# Nanobody mutations at a helical site on a DUF6922 protein

A tyrosine on one helix of the target, a bacterial DUF6922 domain-containing protein, lay between two loops of the starting nanobody. All structures and outcomes below were computed, so they predict binding and do not measure it.

Target sequence: MTKLLKKLFWETNADNINLKKNANQVIEKILELGDIEHVKWMQQNYPQDQVTKVLISSRNLSRRSANFWADYFQVPKNNVICLIRQLQKTQKVLWPY

Starting nanobody: QVQLVESGGGSVQPGESLRLSCQASGRLSDFIGVAWYRQAPGKQRELVARILIDGTTRYGDSAWGRFTISRDNTRNTVYLQMTSLNVEDTAVYYCNGLIIRRRGRLEPYHYWGRGTQVTVSS

Predicted complex (target, then binder):
């Protein structure tokens, strides 16, 4: 477990996190709480398909984080469990007009 | 404070090429994405091209097939190579850098450059 990742797992015993077995948990934590260095690490260490699968299927992302990453990865928001019901009036375009 | 400075604009004739540059005062790799926008007189600002931190690109409809976005982290610069220019490409071209901030929650923030004028006229 790298020093970078240990900060994200403060409430979990970080020594028990296996980066291969627990990849989805690591990705989910980075999507919710990671800074730019966590995101760079995630994209170097996990395929984008795995990242977007976590985005789609997670029940633990905040709506704010799920909305941002759906726009960023161009994942249809109707596919994202955390977003399925209620973003029609509050949806924002990631790239401004 | 981060600044984005565009350069490479100018006046050209239809069919010619230009290369725009966007240089960041901080590390370019601190942006999760960088984009070029343009705004013609009397029109809304529109996306021309974007490049994400993993190198993934997307092009607006008006740019497709003629323009190429690229990133050079060693020169701290994002480029827009424009070819086969026509009069409809006349606009101010803006660089936009996206960062994520954490202020108790995820907060995206956009930095904008001042723009560089591109004029295509015969």
């Amino acid at each position: 477990m790298t020093k970078l990742l240990k900060k994200l797992f403060w409430e979990t015993n970080a020594d028990n996190i296996n980066l291969k077995k627990n990849a989805n948990q690591v990705i989910e934590k980075i999507l919710e709480l990671g800074d730019i260095e966590h995101v760079k690490w995630m994209q170097q260490n996990y395929p984008q398909d795995q990242v977007t699968k976590v985005l789609i299927s997670s029940r633990n992302l905040s709506r704010r984080s799920a909305n941002f990453w759906a726009d960023y990865f161009q994942v249809p928001k109707n596919n994202v469990i955390c977003l399925i019901r209620q973003l029609q009036k509050t949806q924002k375009v990631l790239w401004p007009y | 404070q981060v600044q984005l400075v565009e350069s490479g604009g100018g006046s050209v004739q239809p069919g010619e090429s230009l290369r725009l540059s966007c240089q960041a005062s901080g590390r370019l790799s601190d942006f999760i994405g960088v984009a070029w926008y343009r705004q013609a007189p009397g029109k809304q600002r529109e996306l021309v091209a974007r490049i994400l931190i993993d190198g993934t690109t997307r092009y607006g409809d008006s740019a497709w097939g003629r323009f190429t976005i690229s990133r050079d982290n060693t020169r701290n610069t994002v480029y827009l190579q424009m070819t086969s220019l026509n009069v409809e490409d006349t606009a101010v071209y803006y660089c936009n850098g996206l960062i994520i901030r954490r202020r108790g929650r995820l907060e995206p923030y956009h930095y904008w450059g001042r723009g560089t004028q591109v004029t295509v006229s015969s």

Numbering is sequential along each chain, with no antibody scheme applied. The tyrosine, target Y72, met the binder's CDR1 and CDR2, while CDR3 covered target F68 and W69. A script chose the mutations, and each candidate was compared with the parent sequence, meaning the best design up to that point.

## L52W and T56I

In CDR2, binder L52 rested on target Y72, and T56 grazed target Q48. The interface after L52W and T56I was plausibly far less stable, and both mutations were dropped. No reliable pose emerged. The indole may have been too large for the space beside the tyrosine, although T56I could also have contributed.

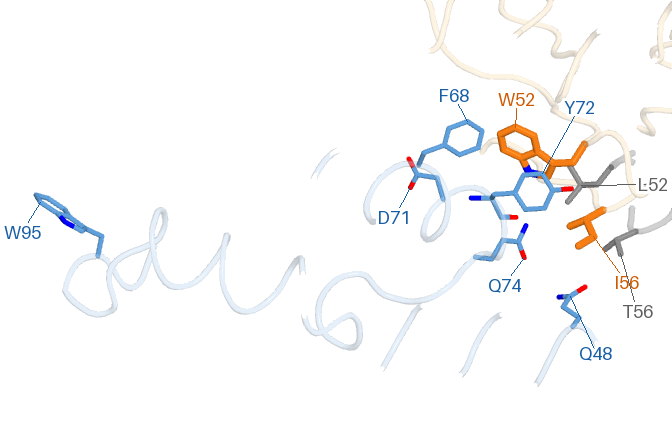
L52W and T56I near target Q48, Y72 and W95, with old side chains in gray, new ones in orange and target residues in blue. In every panel, a dashed line is a polar contact in that particular model; the text goes by what most predictions agree on, which may be fewer bonds.

## R102Y

Binder R102, in CDR3, lay against target L33 and hydrogen-bonded to the backbone of target E32 and G34. Given R102Y, the candidate was expected to bind about as well as the parent sequence, which was retained. The tyrosine kept the L33 contact without the hydrogen bonds. Those bonds may have added little, or the ring's packing may have offset their loss.

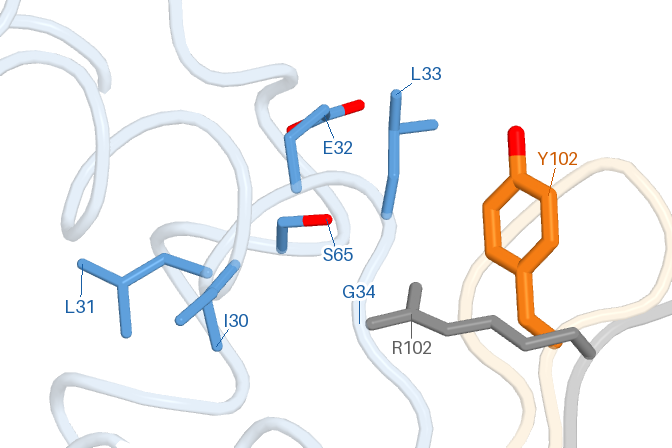
R102Y beside target E32, L33 and G34.

## S29G and I100L

Binder S29, in CDR1, hydrogen-bonded to target K40 through both backbone and side chain, while I100 in CDR3 sat on target F68 and W69. With S29G and I100L, engagement with the target likely intensified greatly, and the candidate became the parent sequence.

G29 kept the backbone bond, and L100 added target D35 to its aromatic contacts. Binder R102 gained a hydrogen bond to the backbone of target L31, while binder I32 left target I36. Leucine branches farther from the backbone than isoleucine and may have fitted better, or glycine may have relaxed CDR1. Neither mutation was tested alone.

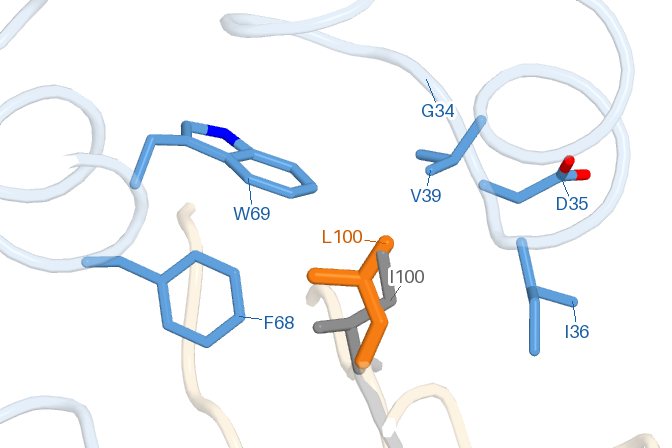
I100L among target D35, F68 and W69.

## I32L and L100F

Binder I32, in CDR1, nestled against target V39, W69 and Y72, with a backbone hydrogen bond to Y72. Binder L100 touched target D35, F68 and W69. Introduced together, I32L and L100F severely compromised predicted affinity and were discarded. The complex could not be modelled with confidence. Both positions bordered target W69, so reshaping one while enlarging the other may have crowded a shared surface.

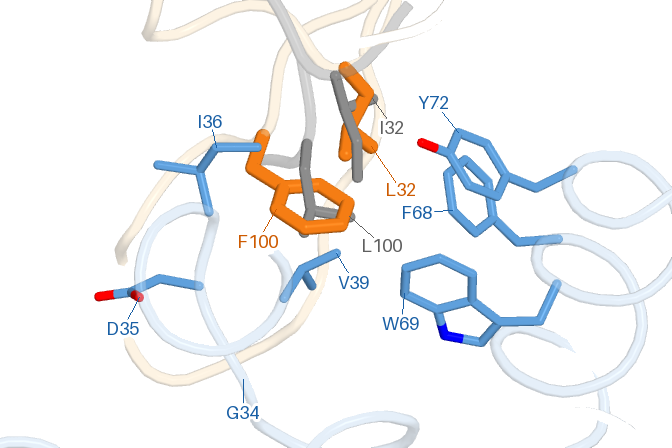
I32L and L100F around target V39, F68, W69 and Y72.

## L106Q and H110V

In CDR3, binder L106 leaned on target R64 and F68, whereas H110 had no consistent partner. The change to L106Q and H110V was predicted to hurt binding and was not kept. Q106 only brushed target R64, V110 only brushed target D71, and binder I32 lost its backbone bond to target Y72. New hydrogen bonds elsewhere did not appear to compensate. Replacing the nonpolar cover on F68 with an amide was a plausible cost.

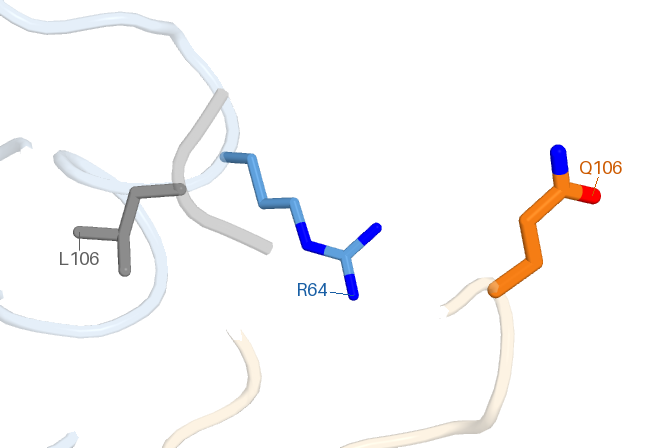
L106Q near target R64, with the earlier binder laid onto the new pose.

## D54G

Binder D54, in CDR2, packed against target Q43. The interface after D54G was plausibly less stable, so the aspartate stayed. Lacking a side chain, G54 hardly reached Q43. The loss could have reflected the missing contact, the missing charge or a more flexible loop.

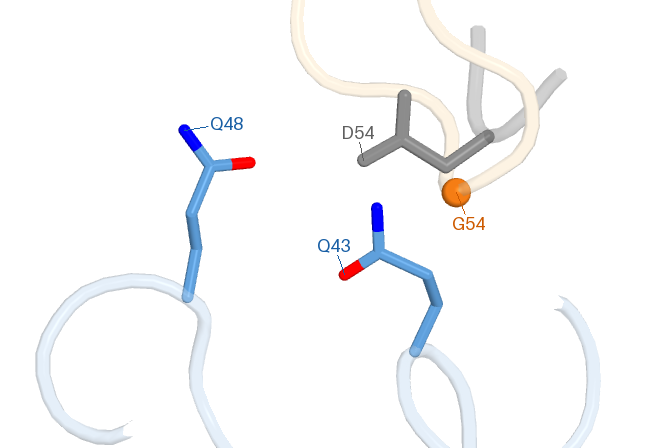
D54G near target Q43 and Q48.

## R50S and R105Y

Binder R50, in CDR2, hydrogen-bonded to the backbone of target D71 and Y72 and touched target Q74. R105, in CDR3, lay against target R64 despite their like charges. Given R50S and R105Y, the candidate was expected to fall short of the parent sequence in binding, and it was set aside.

S50 touched target W95 instead, and Y105 remained on R64. Binder I32 and I53 both lost their backbone bonds to target Y72. Arginine is well suited to the exposed carbonyls at a helix end, and losing that anchor may have outweighed any relief of repulsion.

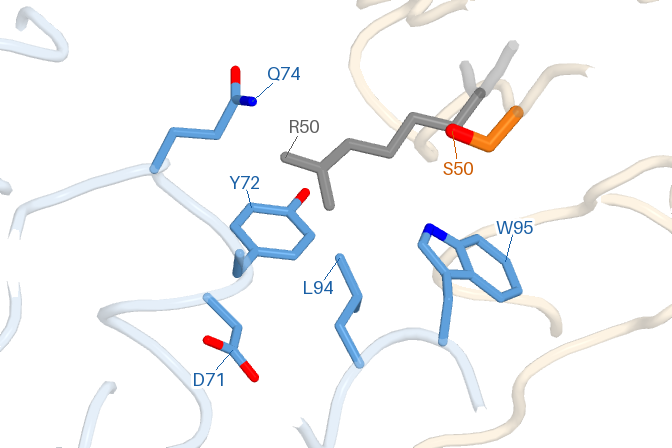
R50S near target D71, Y72, Q74 and W95.

## D54N

This mutation exchanged binder D54, the neighbor of target Q43, for an uncharged residue of nearly the same shape. The candidate's engagement with the target likely faded sharply, and D54N was rejected. N54 still touched Q43 and added a hydrogen bond to target Q48, while binder I32 lost target V39. The contacts did not explain so large a decline, which suggested a role for the carboxylate itself.

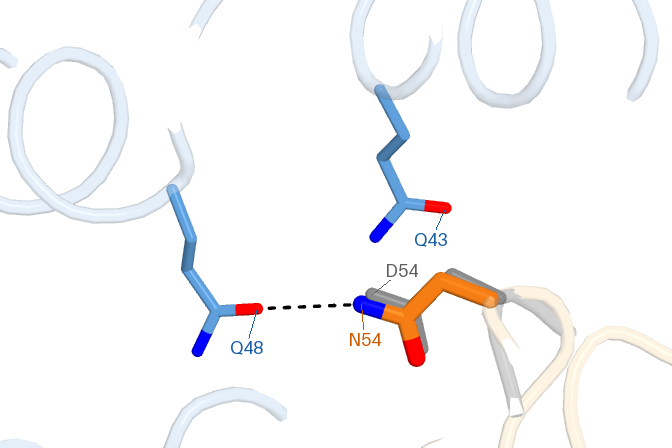
D54N beside target Q43 and Q48.

## D54N and P108F

Binder D54 met target Q43, and P108 in CDR3 rested on target F68. Introduced into the binder, D54N and P108F greatly reduced predicted affinity, leaving the parent sequence in place. There was no dependable pose. Because D54N had been costly by itself, the result said little about phenylalanine at position 108.

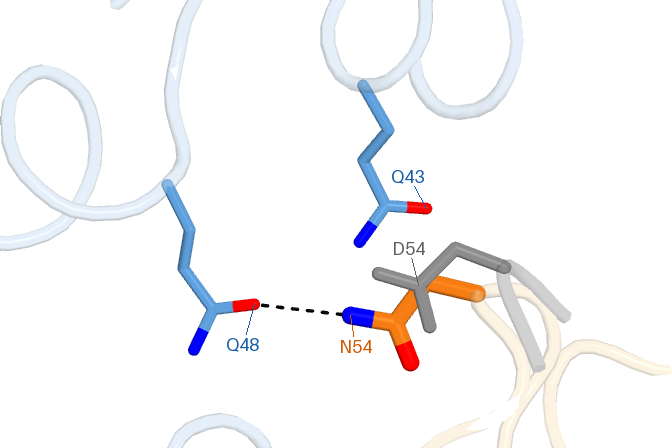
D54N with target Q43 and Q48.

## L100F and P108V

Binder L100 and P108 both touched target F68, with L100 also reaching target D35 and W69. The change to L100F and P108V was predicted to hurt binding badly and was abandoned.

F100 spread onto target I36 and V39, and V108 stayed on F68. However, binder I32 lost V39, binder L98 lost F68, and binder I53 lost its backbone bond to target Y72. The larger ring may have displaced its neighbors, though removing the proline could also have loosened CDR3.

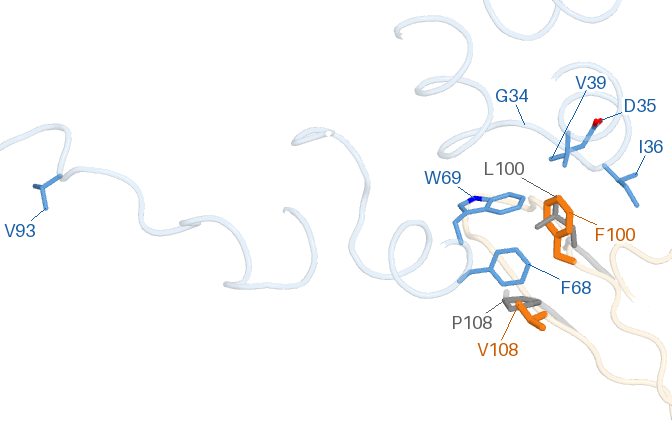
L100F and P108V around target I36, V39, F68 and W69.

## L52F and D54Q

Binder L52 contacted target Y72, and D54 contacted target Q43. The interface after L52F and D54Q was plausibly much less stable, and neither mutation was carried forward. F52 remained on the tyrosine, but Q54 scarcely touched Q43, and binder I53 lost its backbone bond to Y72. Loss of the aspartate might have sufficed, so the effect of the added ring was unclear.

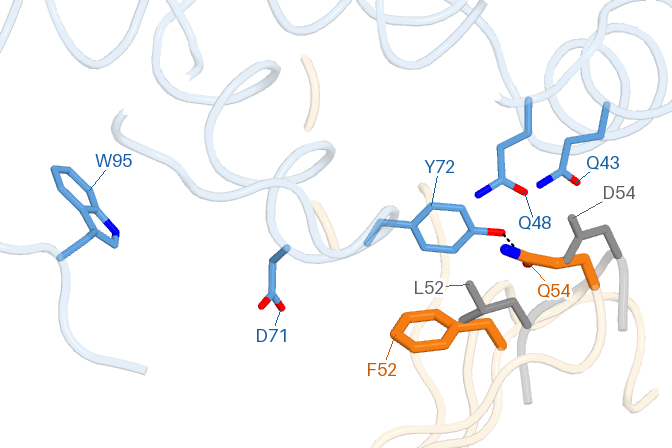
L52F and D54Q near target Q43 and Y72.

## D54V

Here a branched, nonpolar side chain replaced binder D54 against target Q43. Given D54V, the candidate was expected to bind far less well than the parent sequence, which stood. V54 preserved the Q43 contact, while binder I32 again lost target V39. Since glycine, asparagine and valine had each fared worse, packing alone seemed insufficient. The aspartate's charge or its influence on loop shape may have mattered, although no salt bridge was seen.

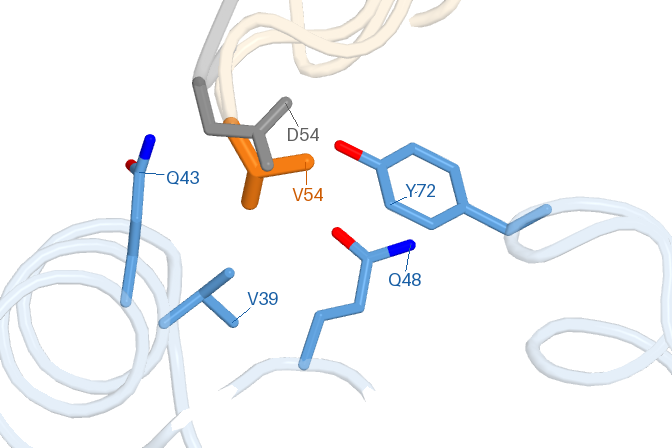
D54V near target V39, Q43 and Q48.

## I53V and R58N

In CDR2, binder I53 lay on target K40 and made a backbone hydrogen bond to target Y72, while R58 touched target Q74. With I53V and R58N, engagement likely strengthened, and this candidate became the parent sequence.

V53 kept the K40 contact, though the backbone bond was not evident in this model. N58 both touched Q74 and hydrogen-bonded to it. Amides can donate and accept hydrogen bonds, so this pairing was a reasonable source of the gain, but the smaller valine may have shared in it.

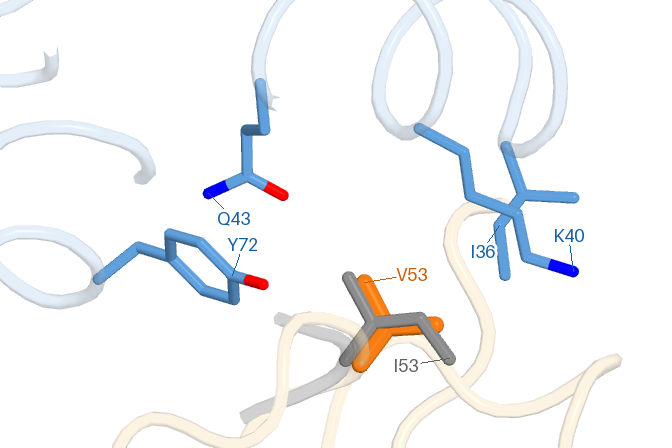
I53V near target I36, K40 and Y72.

## L52I and R105D

Binder L52 sat on target Y72, and R105 lay close to the similarly charged target R64. Introduced together, L52I and R105D heavily compromised predicted affinity and were dropped. No credible pose was obtained, even though aspartate offered R64 an opposite charge. Isoleucine's branch near the backbone may have fitted poorly, or the short aspartate may have forfeited the arginine's packing.

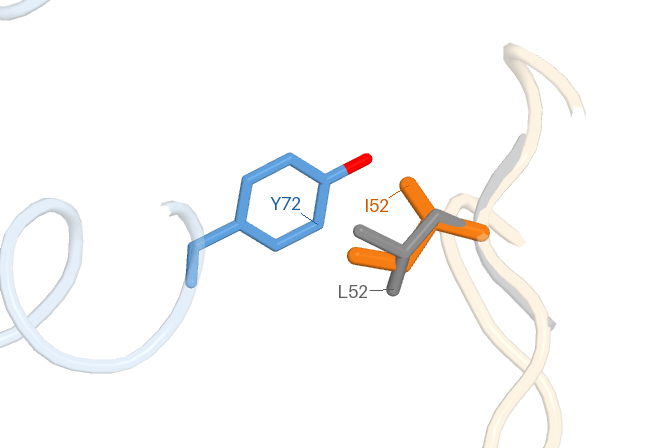
L52I beside target Y72, with the candidate laid onto the earlier design's pose.

## I32W and R102T

Binder I32 touched target W69 and Y72 and bonded to Y72 through its backbone. R102 lay on target L33 and hydrogen-bonded to the backbone of target E32, L33 and G34. The change to I32W and R102T was predicted to damage binding severely and was not retained. The model found no convincing pose. Position 102 had earlier tolerated tyrosine, making the bulky tryptophan the likelier cause, although threonine was not tested alone.

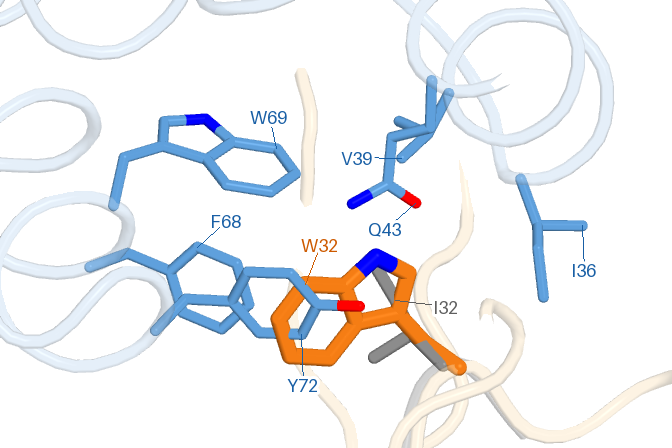
I32W among target V39, W69 and Y72, with the candidate laid onto the earlier design's pose.

## G29A and F31N

In CDR1, binder G29 made a backbone hydrogen bond to target K40, and F31 skimmed target I36. The interface after G29A and F31N was plausibly about as stable as before, and the parent sequence was kept. A29 preserved the bond, and N31 remained marginal, although binder I32 lost its bond to target Y72 and L100 left target D35. Both positions appeared tolerant, consistent with side chains that contributed little contact.

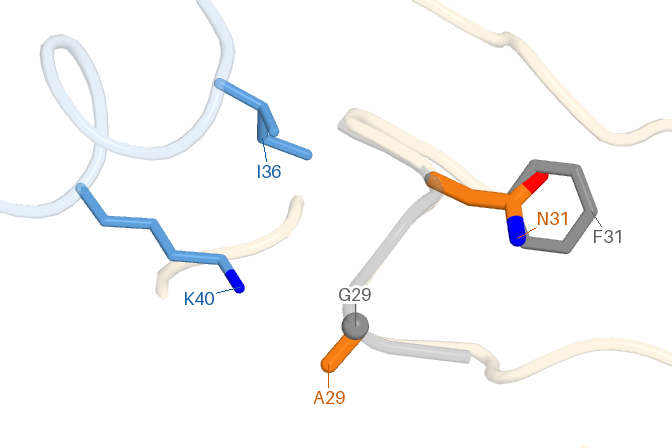
G29A and F31N near target I36 and K40.

## I32F and R50L

Binder I32 packed on target W69 and Y72, with its backbone bonded to Y72, and R50 hydrogen-bonded to the backbone of target D71 and Y72. Given I32F and R50L, the candidate was expected to fall far below the parent sequence in binding, and it was discarded. Its placement on the target was uncertain. Leucine could not supply arginine's hydrogen bonds, and phenylalanine may have overfilled the space at position 32.

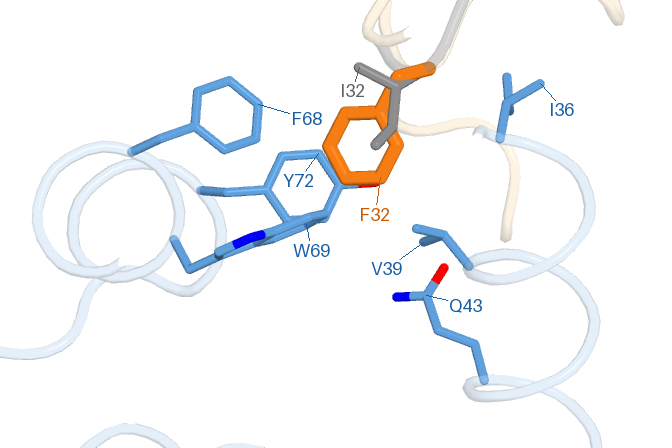
I32F near target V39, W69 and Y72, with the candidate laid onto the earlier design's pose.

## F31W and L52W

Binder F31 had only a glancing contact with target I36, while L52 lay against target Y72. With F31W and L52W, engagement likely weakened drastically, and both were rejected. As with the earlier L52W candidate, no trustworthy pose resulted. The repetition pointed toward excess bulk beside Y72 without isolating it.

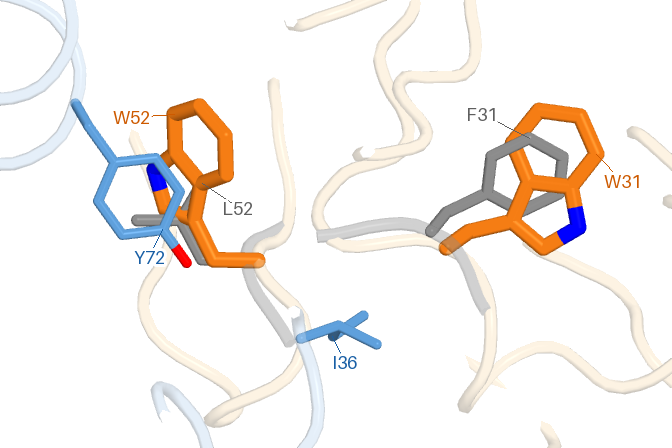
F31W and L52W near target I36 and Y72, with the candidate laid onto the earlier design's pose.

## G33A

Binder G33, in CDR1, had no lasting contact with the target. Introduced alone, G33A improved predicted affinity and was adopted. The new methyl group just reached target Y72, a contact that seemed too light to explain the gain. Alanine restricts the backbone more than glycine and may have steadied the neighboring I32.

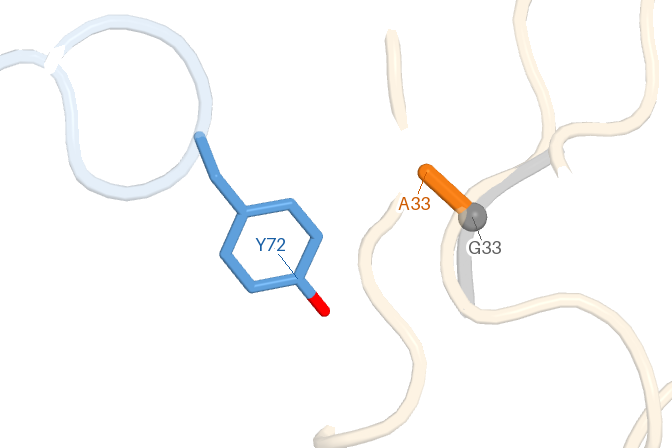
G33A beside target Y72.

## The resulting design

The best design carried S29G, G33A, I53V, R58N and I100L. It was predicted to bind far better than the starting nanobody, with a confidently modelled interface.

Final nanobody: QVQLVESGGGSVQPGESLRLSCQASGRLGDFIAVAWYRQAPGKQRELVARILVDGTTNYGDSAWGRFTISRDNTRNTVYLQMTSLNVEDTAVYYCNGLILRRRGRLEPYHYWGRGTQVTVSS

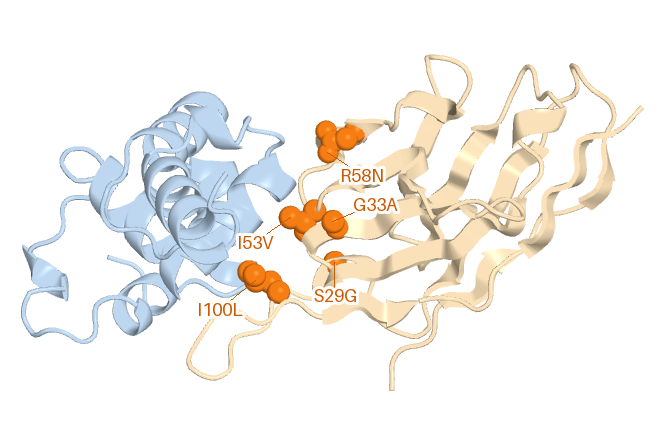
The whole final complex, with the target in pale blue, the binder in pale orange and side chains that differ from the start as orange spheres.

## What the predictions favored

The predictions favored medium-sized aliphatic side chains on the target's aromatic patch. Binder I32 covered target V39, W69 and Y72, L52 met Y72, and L100 covered target F68 and W69. Binder L98, L106 and P108 completed the contact with F68. Every candidate with a new aromatic ring at position 32, 52 or 100 fared much worse, as did those carrying I32L or L52I, though all had a second mutation.

Around this patch, the models favored specific polar partners: arginine at binder position 50 for the backbone of target D71 and Y72, and asparagine at 58, adopted together with V53, for target Q74. The backbones of binder residues 32 and 53 bonded to target Y72, and that of residue 29 to target K40. Single mutations gave the clearest support to aspartate at 54 and alanine at 33, while binder positions 29, 31 and 102 showed some latitude.

The predictions argued against adding bulk at the aromatic patch, removing R50 or replacing D54. They also gave no support to judging a mutation by one attractive feature, since an extra hydrogen bond, broader packing and a complementary charge each appeared in candidates expected to bind much less well.